Target, a bacterial histidine triad nucleotide-binding protein: MSEKDCIFCKIIAGEFNTEFIVDEPEYVAFHDINPKAPVHALVVPKEHFASLNEINDPMLMGKLLEGVKKTAQKLGVGENFRTVVNTGKGAGQVVFHAHFHVLGGKVLP

Starting antibody Fv: VH: EVQLQQSGAELARPGASVKLSCKASGYTFTDYFMQWVKQRPGQGLEWIGAIFPGSGSTRYIQNFKGKATLTADKSSSTAYMQLSSLASEDSAVYYCARLNLDDFGDLRLYWGQGTSVTVSS VL: DIVMTQSPASLSMAIGEKVTIRCITSTDKYAYINWYQQKPGEPPKLLISELSGRAPGVPSRFSSSGYGTDFVFTIENMLSEDVADYYCLQIRELVSTFGGGTKLEIK

A model of the two together, with the target as the first chain:
């Protein structure tokens, strides 16, 4: 289920001592190390999917979006946040493990 | 700005070891992978491995397991590579390079100036 | 493992001519190709990032294109300062894979 060289699989496995904002059976949430807003977190399925397009279970998709909302609430931006999912090289996806950006804490451009 | 300052040239005997350093500045040292790359004279670039300084986690390409050992000192923001059991084929320029891995930024390497290692009998 | 095949290994061109260098990678839709220039005694210098385009300060005569696993680097109107070694670099997550390089000389 994990990819040997996948940085997010290594984060989920505890290799980098990452503190999780949320840790559920299906996903984790943690802070982006290069924040683009005062609040910038990632919601990441524990199972390795290279992109959103590889997630086929609607129940998991629902749990991930619930995770986005839960993470935004925990970080104090539950009333105003943006969710971004970059799917594929053409959309700027750089880490090929599906992930949802949660951005907030200011008016976003 | 990202800056990587590498240690000076090394002259070593066959069978010896050398420890190369790469001092980082201009970013949070513990948050980014540091890669190491070999370049023999007149030849191309060869990836050796990487270290995550925050945890000490490492990855090596098979050819360099047992040859190279990567470490990091968080307090001095310095990455190290030790090369053991030196032979003539280890004569090369060695680069450290910081990996930038960022969905909203750029995917690239920031390079040090290189350290020349010469192994002579 | 990703394999990068860069061609030609060397190339002699006259000033003003068009330089073309190719890189072919093993099939991996998740990797990014960057192009580097290296002059003697210097570290590699980024010219073009697949993700973000030409690096700051790089003249527009340098360009790259590609589809799937085939990538082409072009210098329009070669100048004497373009004499260098050129490398394609594929980055996938933590691993960097280099092409074999192209030595560019003046004819």
């Amino acid at each position: 289920m994990s990819e040997k060289d996948c940085i997010f699989c290594k984060i989920i496995a505890g290799e980098f001592n990452t503190e999780f904002i949320v840790d559920e059976p299906e996903y984790v949430a943690f802070h982006d190390i290069n924040p683009k807003a005062p609040v910038h977190a990632l919601v990441v399925p524990k199972e390795h999917f290279a992109s959103l397009n590889e997630i086929n279970d609607p129940m998991l998709m629902g749990k991930l979006l619930e995770g986005v909302k839960k993470t935004a609430q925990k970080l104090g931006v539950g009333e105003n946040f943006r969710t971004v999912v970059n799917t594929g090289k053409g959309a700027g996806q750089v880490v090929f493990h599906a992930h949802f950006h949660v951005l907030g804490g200011k008016v976003l451009p | 700005e990202v800056q990587l300052q590498q240690s000076g040239a090394e002259l070593a005997r066959p069978g010896a070891s050398v420890k190369l350093s790469c001092k980082a500045s201009g970013y949070t040292f513990t948050d980014y992978f540091m890669q190491w790359v070999k370049q023999r004279p007149g030849q191309g670039l060869e990836w050796i491995g990487a270290i995550f300084p925050g945890s000490g986690s490492t990855r090596y390409i098979q050819n360099f397991k047992g040859k190279a050992t990567l470490t990091a000192d968080k307090s001095s923001s310095t990455a190290y590579m030790q090369l053991s059991s030196l032979a003539s084929e280890d004569s090369a320029v060695y680069y450290c390079a910081r990996l930038n891995l960022d969905d909203f930024g750029d995917l690239r390497l920031y390079w040090g100036q290189g350290t020349s290692v010469t192994v002579s009998s | 493992d990703i394999v990068m095949t860069q061609s030609p290994a060397s190339l002699s061109m006259a000033i003003g001519e068009k330089v073309t260098i190719r890189c072919i990678t093993s099939t991996d839709k998740y990797a990014y190709i960057n192009w580097y220039q290296q002059k003697p005694g210097e570290p590699p210098k980024l010219l073009i990032s697949e993700l973000s385009g030409r690096a700051p300060g790089v003249p527009s005569r340098f360009s790259s294109s590609g589809y799937g696993t085939d990538f082409v680097f072009t210098i329009e109107n070669m100048l004497s300062e373009d004499v260098a070694d050129y490398y394609c670099l594929q980055i996938r997550e933590l691993v960097s894979t280099f092409g074999g390089g192209t030595k560019l000389e003046i004819k």

The site includes a nonpolar patch (I7, V94, V95, F96), a loop bearing E15 and F16, and strands carrying H40 and H101. Antibody residues are marked HC (heavy chain) or LC (light chain) and numbered sequentially along each; unmarked residues are the target's. All structures and binding effects here are computed predictions, not bench measurements.

Trial 1. Carrying HC D31Q, HC F33L, HC F52M and LC L94I, the binder is predicted to bind better than the starting sequence. HC Q31 settles against I33, and flexible HC M52 reaches K10 and E15 as well as F16, while its loop gains backbone hydrogen bonds to E15. The smaller HC L33 gives up I7 and only grazes F16, but LC I94 trades K10 for D5 and I7. No substitution can take sole credit, and together they form the parent sequence, the best so far and the base for further changes.

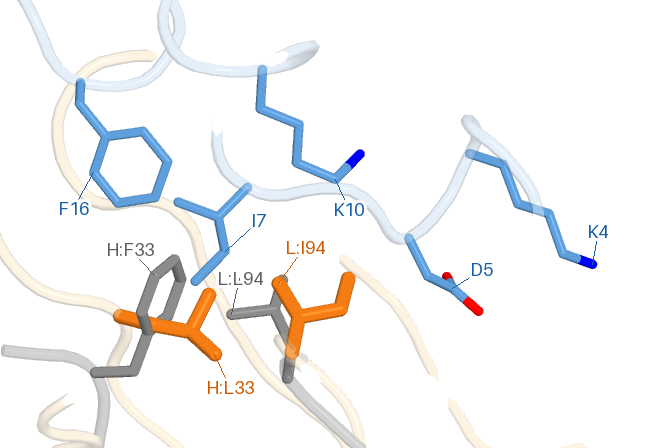
LC L94I and HC F33L near I7 and F16, with old side chains gray, new ones orange and target residues blue. These views use one predicted model apiece and draw its polar contacts as dashes; the text counts only contacts that most of the models share.

Trial 2. Within the binder, the HC T30S, HC G54N, HC F104P and LC A31V changes sharply decrease predicted affinity. The variant cannot be placed reliably, so its contacts are unknown. Proline removes the CDR-H3 ring that lay against K36, H40 and H101, and asparagine replaces a glycine whose backbone bonded to E15. Either might distort its loop.

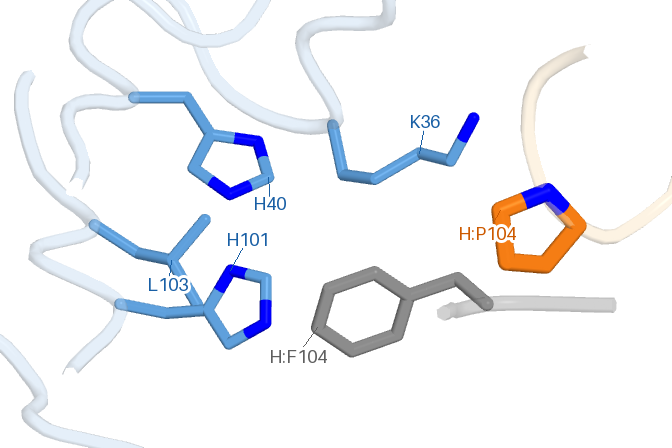
HC F104P near K36, H40 and H101, with the variant laid onto the earlier design's pose.

Trial 3. The outcome of HC M52R, HC S57T, LC E93F and LC V95L is a large predicted loss of binding, again without a trustworthy pose. In the parent sequence, LC E93 hydrogen-bonds to the backbone of I7 and F96, which a phenylalanine side chain cannot do. Arginine at HC 52 could also bring positive charge near K10. Both explanations are guesses.

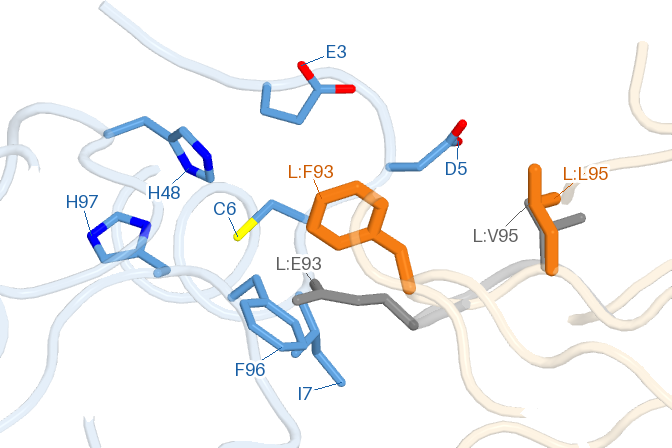
LC E93F and LC V95L near D5, I7 and F96.

Trial 4. When you put LC I94F into the binder, predicted affinity falls. The CDR-L3 ring keeps D5 and I7 and adds K10, but HC M52 and the HC G54 backbone both lose E15. The extra bulk may be unsettling neighboring CDR-H2.

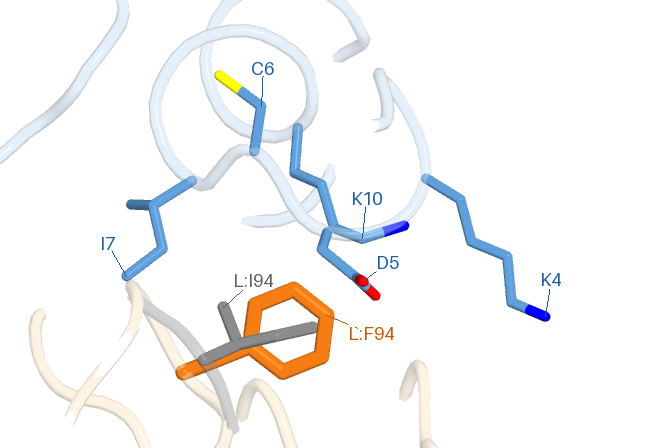
LC I94F near D5, I7 and K10.

Trial 5. The LC Y32F variant looks like a better binder in the prediction and becomes the parent sequence. This CDR-L1 ring stays against K89, V94 and F96 while giving up hydrogen bonds to the K89 and Q93 backbone. Elsewhere, HC S55 gains a hydrogen bond to E15 and HC Y32 loses one to N34. Burying a hydroxyl means stripping away its water, and perhaps its bonds did not repay that cost.

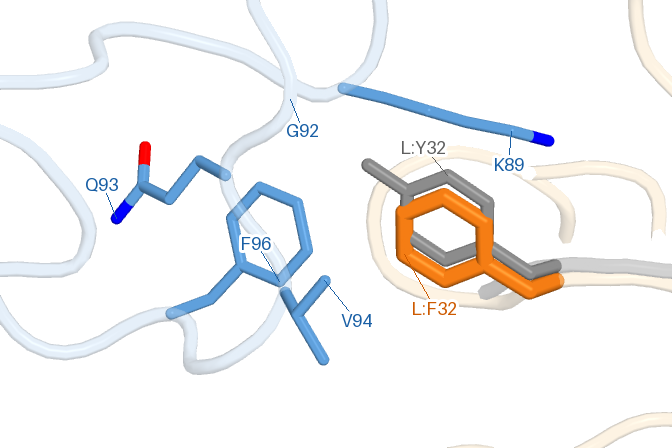
LC Y32F near K89, Q93, V94 and F96.

Trial 6. Carrying LC Y30D, the binder is expected to bind much like the parent sequence, which stays. The tyrosine rested on A50 and F96, whereas the aspartate lies against K89. An acid near that lysine may offset the lost ring, or the position may simply contribute little.

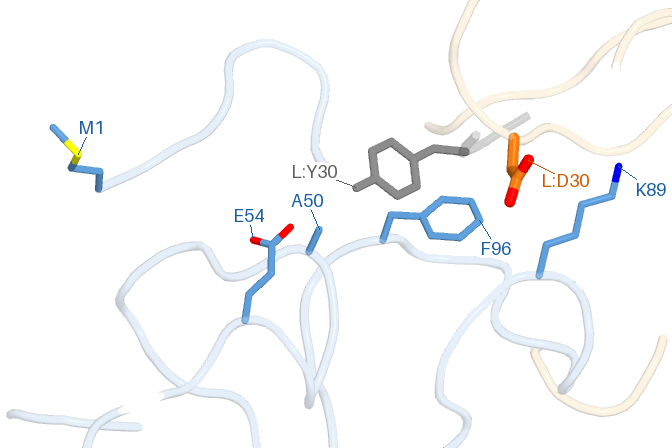
LC Y30D near A50, K89 and F96.

Trial 7. Within the binder, HC D103Y, HC L107E, LC Y30W and LC F32Y greatly decrease modelled affinity. HC D103 hydrogen-bonded to N86, H99, H101 and the V94 backbone; tyrosine instead lodges among F8, I11, D32, I33, L42 and V95. HC E107 loses the leucine's contact with V94, and HC L101 leaves I7 and V95. LC W30 keeps its predecessor's partners, while LC Y32 reverses a favorable substitution. Crowding and charge beside the nonpolar patch are both plausible causes.

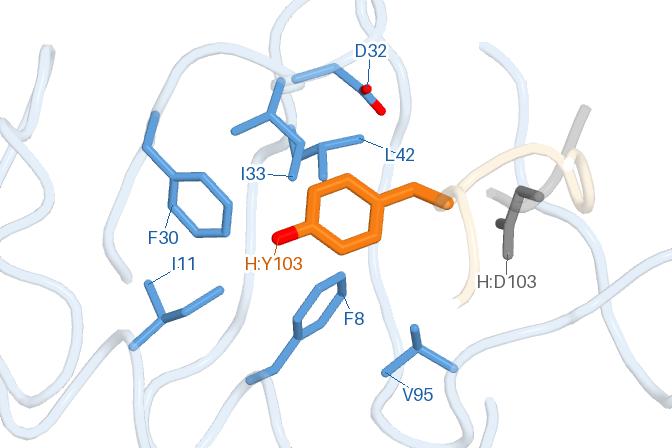
HC D103Y near F8, I11, D32, I33, L42 and V95.

Trial 8. The outcome of HC G54R, HC L101I, HC F104G and LC Y30F is a steep drop in computed binding. HC I101 keeps I7 but loses V94 and V95, and HC G104 abandons K36, H40 and H101 for a backbone bond to G92. HC R54 exchanges its backbone bond to E15 for contact with F16 and N17, while LC F30 retains A50 and F96. The lost hydrophobic contact in CDR-H3 is a likely contributor, though it is not isolated.

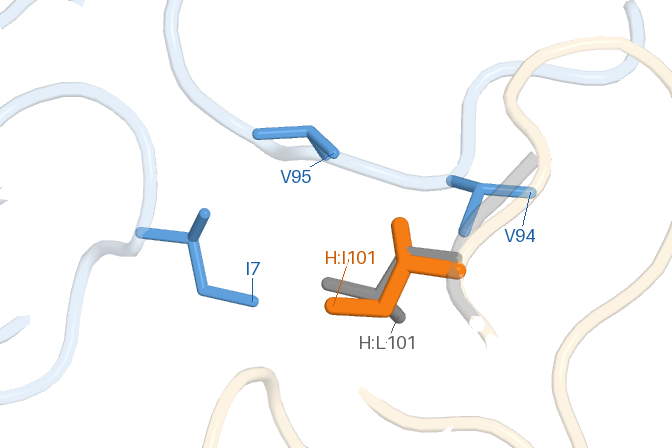
HC L101I near I7, V94 and V95.

Trial 9. When you put LC K29N into the binder, expected affinity falls. Both versions of this CDR-L1 residue only brush K89 and F96, so the contacts do not explain the result.

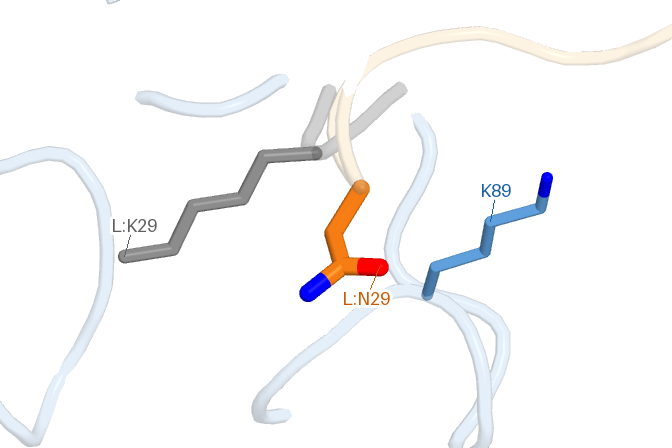
LC K29N near K89.

Trial 10. The HC S55D and LC Y30M variant looks like a far worse binder in the model. The CDR-H2 serine hydrogen-bonded to the E15 side chain; aspartate keeps the backbone bond but sets one negative charge beside another. LC M30 holds F96 and loses A50. Since LC 30 tolerated losing its ring earlier, repulsion at E15 is the stronger suspect.

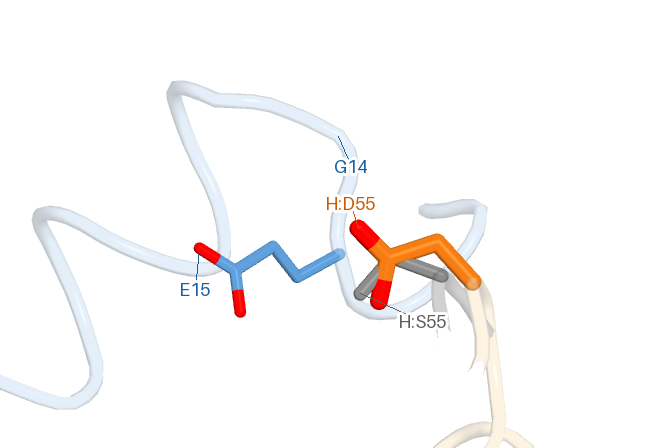
HC S55D near G14 and E15.

Trial 11. Carrying HC L101Y and LC I94R, the binder is predicted to bind far worse than the parent sequence. HC Y101 retains V95 but loses I7 and V94. LC R94 leaves D5 and I7 and puts positive charge near K10, and the heavy chain's hold on E15 and F16 loosens. Both aliphatic contacts with I7 vanish together, so the blame cannot be divided.

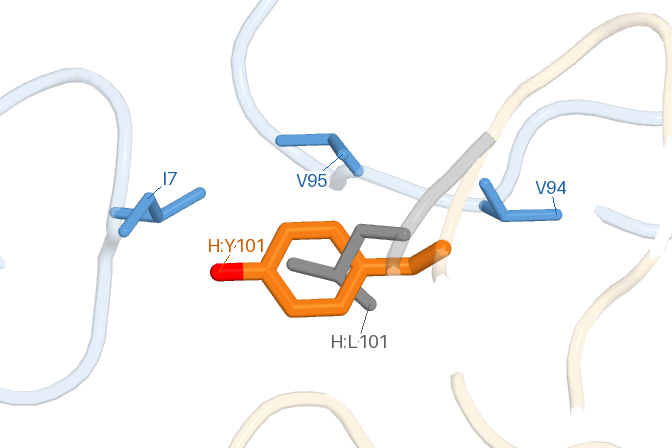
HC L101Y near I7, V94 and V95.

Trial 12. Within the binder, the LC F32I change does not appreciably alter predicted affinity, and phenylalanine stays. Isoleucine keeps K89 and V94 but misses F96, and HC D103 loses its bond to N86. Nonpolar character seems to matter more here than aromaticity.

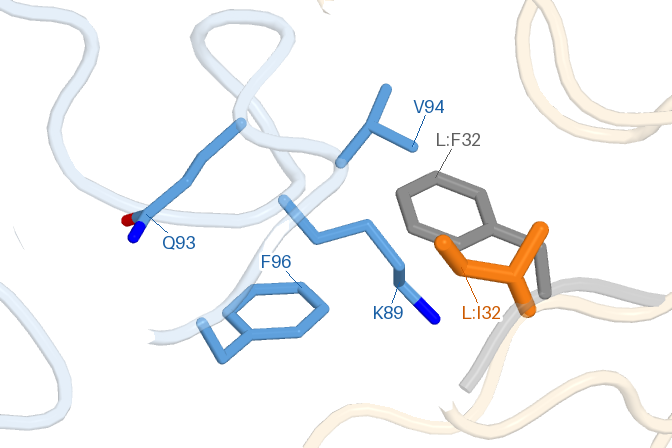
LC F32I near K89, V94 and F96.

Trial 13. The outcome of HC M52Y and LC F32Y is a large loss of modelled binding. LC Y32 regains its bonds to the K89 and Q93 backbone but loses F96, and trial 5 already favored phenylalanine. HC Y52 touches K10 and F16 but not E15, and the HC G54 bond to E15 disappears. A rigid ring may fit here less well than methionine.

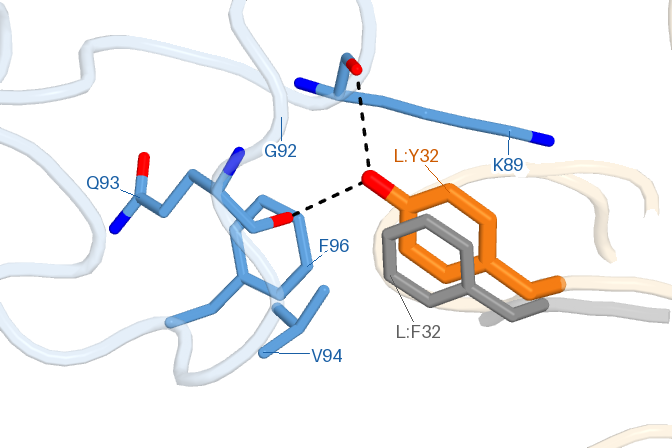
LC F32Y near K89, Q93, V94 and F96.

Trial 14. When you put HC S55D and HC N100S into the binder, computed affinity falls sharply. HC S100 makes a hydrogen bond to N34, which the asparagine only skimmed, but HC D55 again faces E15, and LC E93 loses its bond to the I7 backbone. A second large loss with HC S55D supports charge repulsion, although that substitution never appears alone.

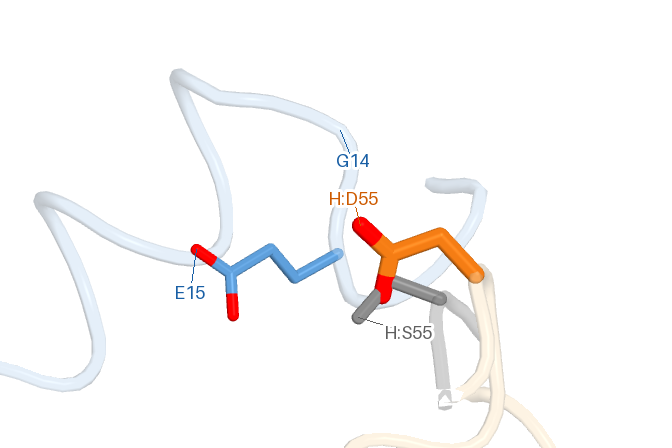
HC S55D beside G14 and E15.

Trial 15. The HC D103S and LC A31S variant looks like a better binder in the prediction, and both substitutions are kept. HC S103 replaces the aspartate's network around N86, V94, H99 and H101 with a hydrogen bond to D32, and neighboring HC F104 gains L103. LC S31 preserves the alanine's backbone bond to K89. A small neutral residue may be easier to bury near acidic D32, but the two effects are not separated.

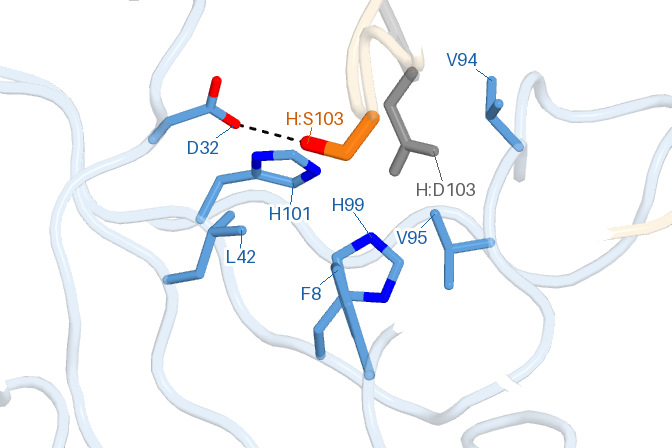
HC D103S near D32, V94, H99 and H101.

That variant is the best overall and is predicted to bind far better than the start, with a confidently modelled interface. It carries HC D31Q, F33L, F52M and D103S, plus LC A31S, Y32F and L94I.

Final sequence: VH: EVQLQQSGAELARPGASVKLSCKASGYTFTQYLMQWVKQRPGQGLEWIGAIMPGSGSTRYIQNFKGKATLTADKSSSTAYMQLSSLASEDSAVYYCARLNLDSFGDLRLYWGQGTSVTVSS VL: DIVMTQSPASLSMAIGEKVTIRCITSTDKYSFINWYQQKPGEPPKLLISELSGRAPGVPSRFSSSGYGTDFVFTIENMLSEDVADYYCLQIREIVSTFGGGTKLEIK

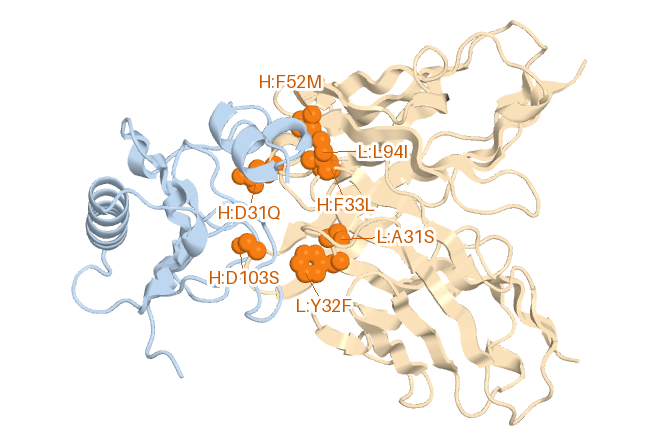
The final complex, target pale blue and binder pale orange, with side chains that differ from the start as orange spheres.

Against this target, the predictions favor nonpolar cover over I7, V94, V95 and F96: leucine at HC 101 and HC 107, isoleucine at LC 94, and phenylalanine or isoleucine at LC 32. Around E15 and F16, they favor flexible HC M52, glycine at HC 54 and neutral hydrogen-bond donors at HC 55 and HC 57. The best design also has a small polar residue at HC 103, an aromatic at HC 104 against H40 and H101, and LC E93 bonding to the target backbone. Its salt bridges join HC R59 to D5, HC D102 to K36 and LC E50 to K89. Many of these preferences rest on combined substitutions or on contacts alone.

The predictions argue against an acid beside E15, a base beside K10, extra bulk at LC 94 or HC 103, a hydroxyl on the LC 32 ring, and asparagine in place of LC K29. Extra hydrogen bonds are no guarantee either, since some of the predicted gains come from giving them up.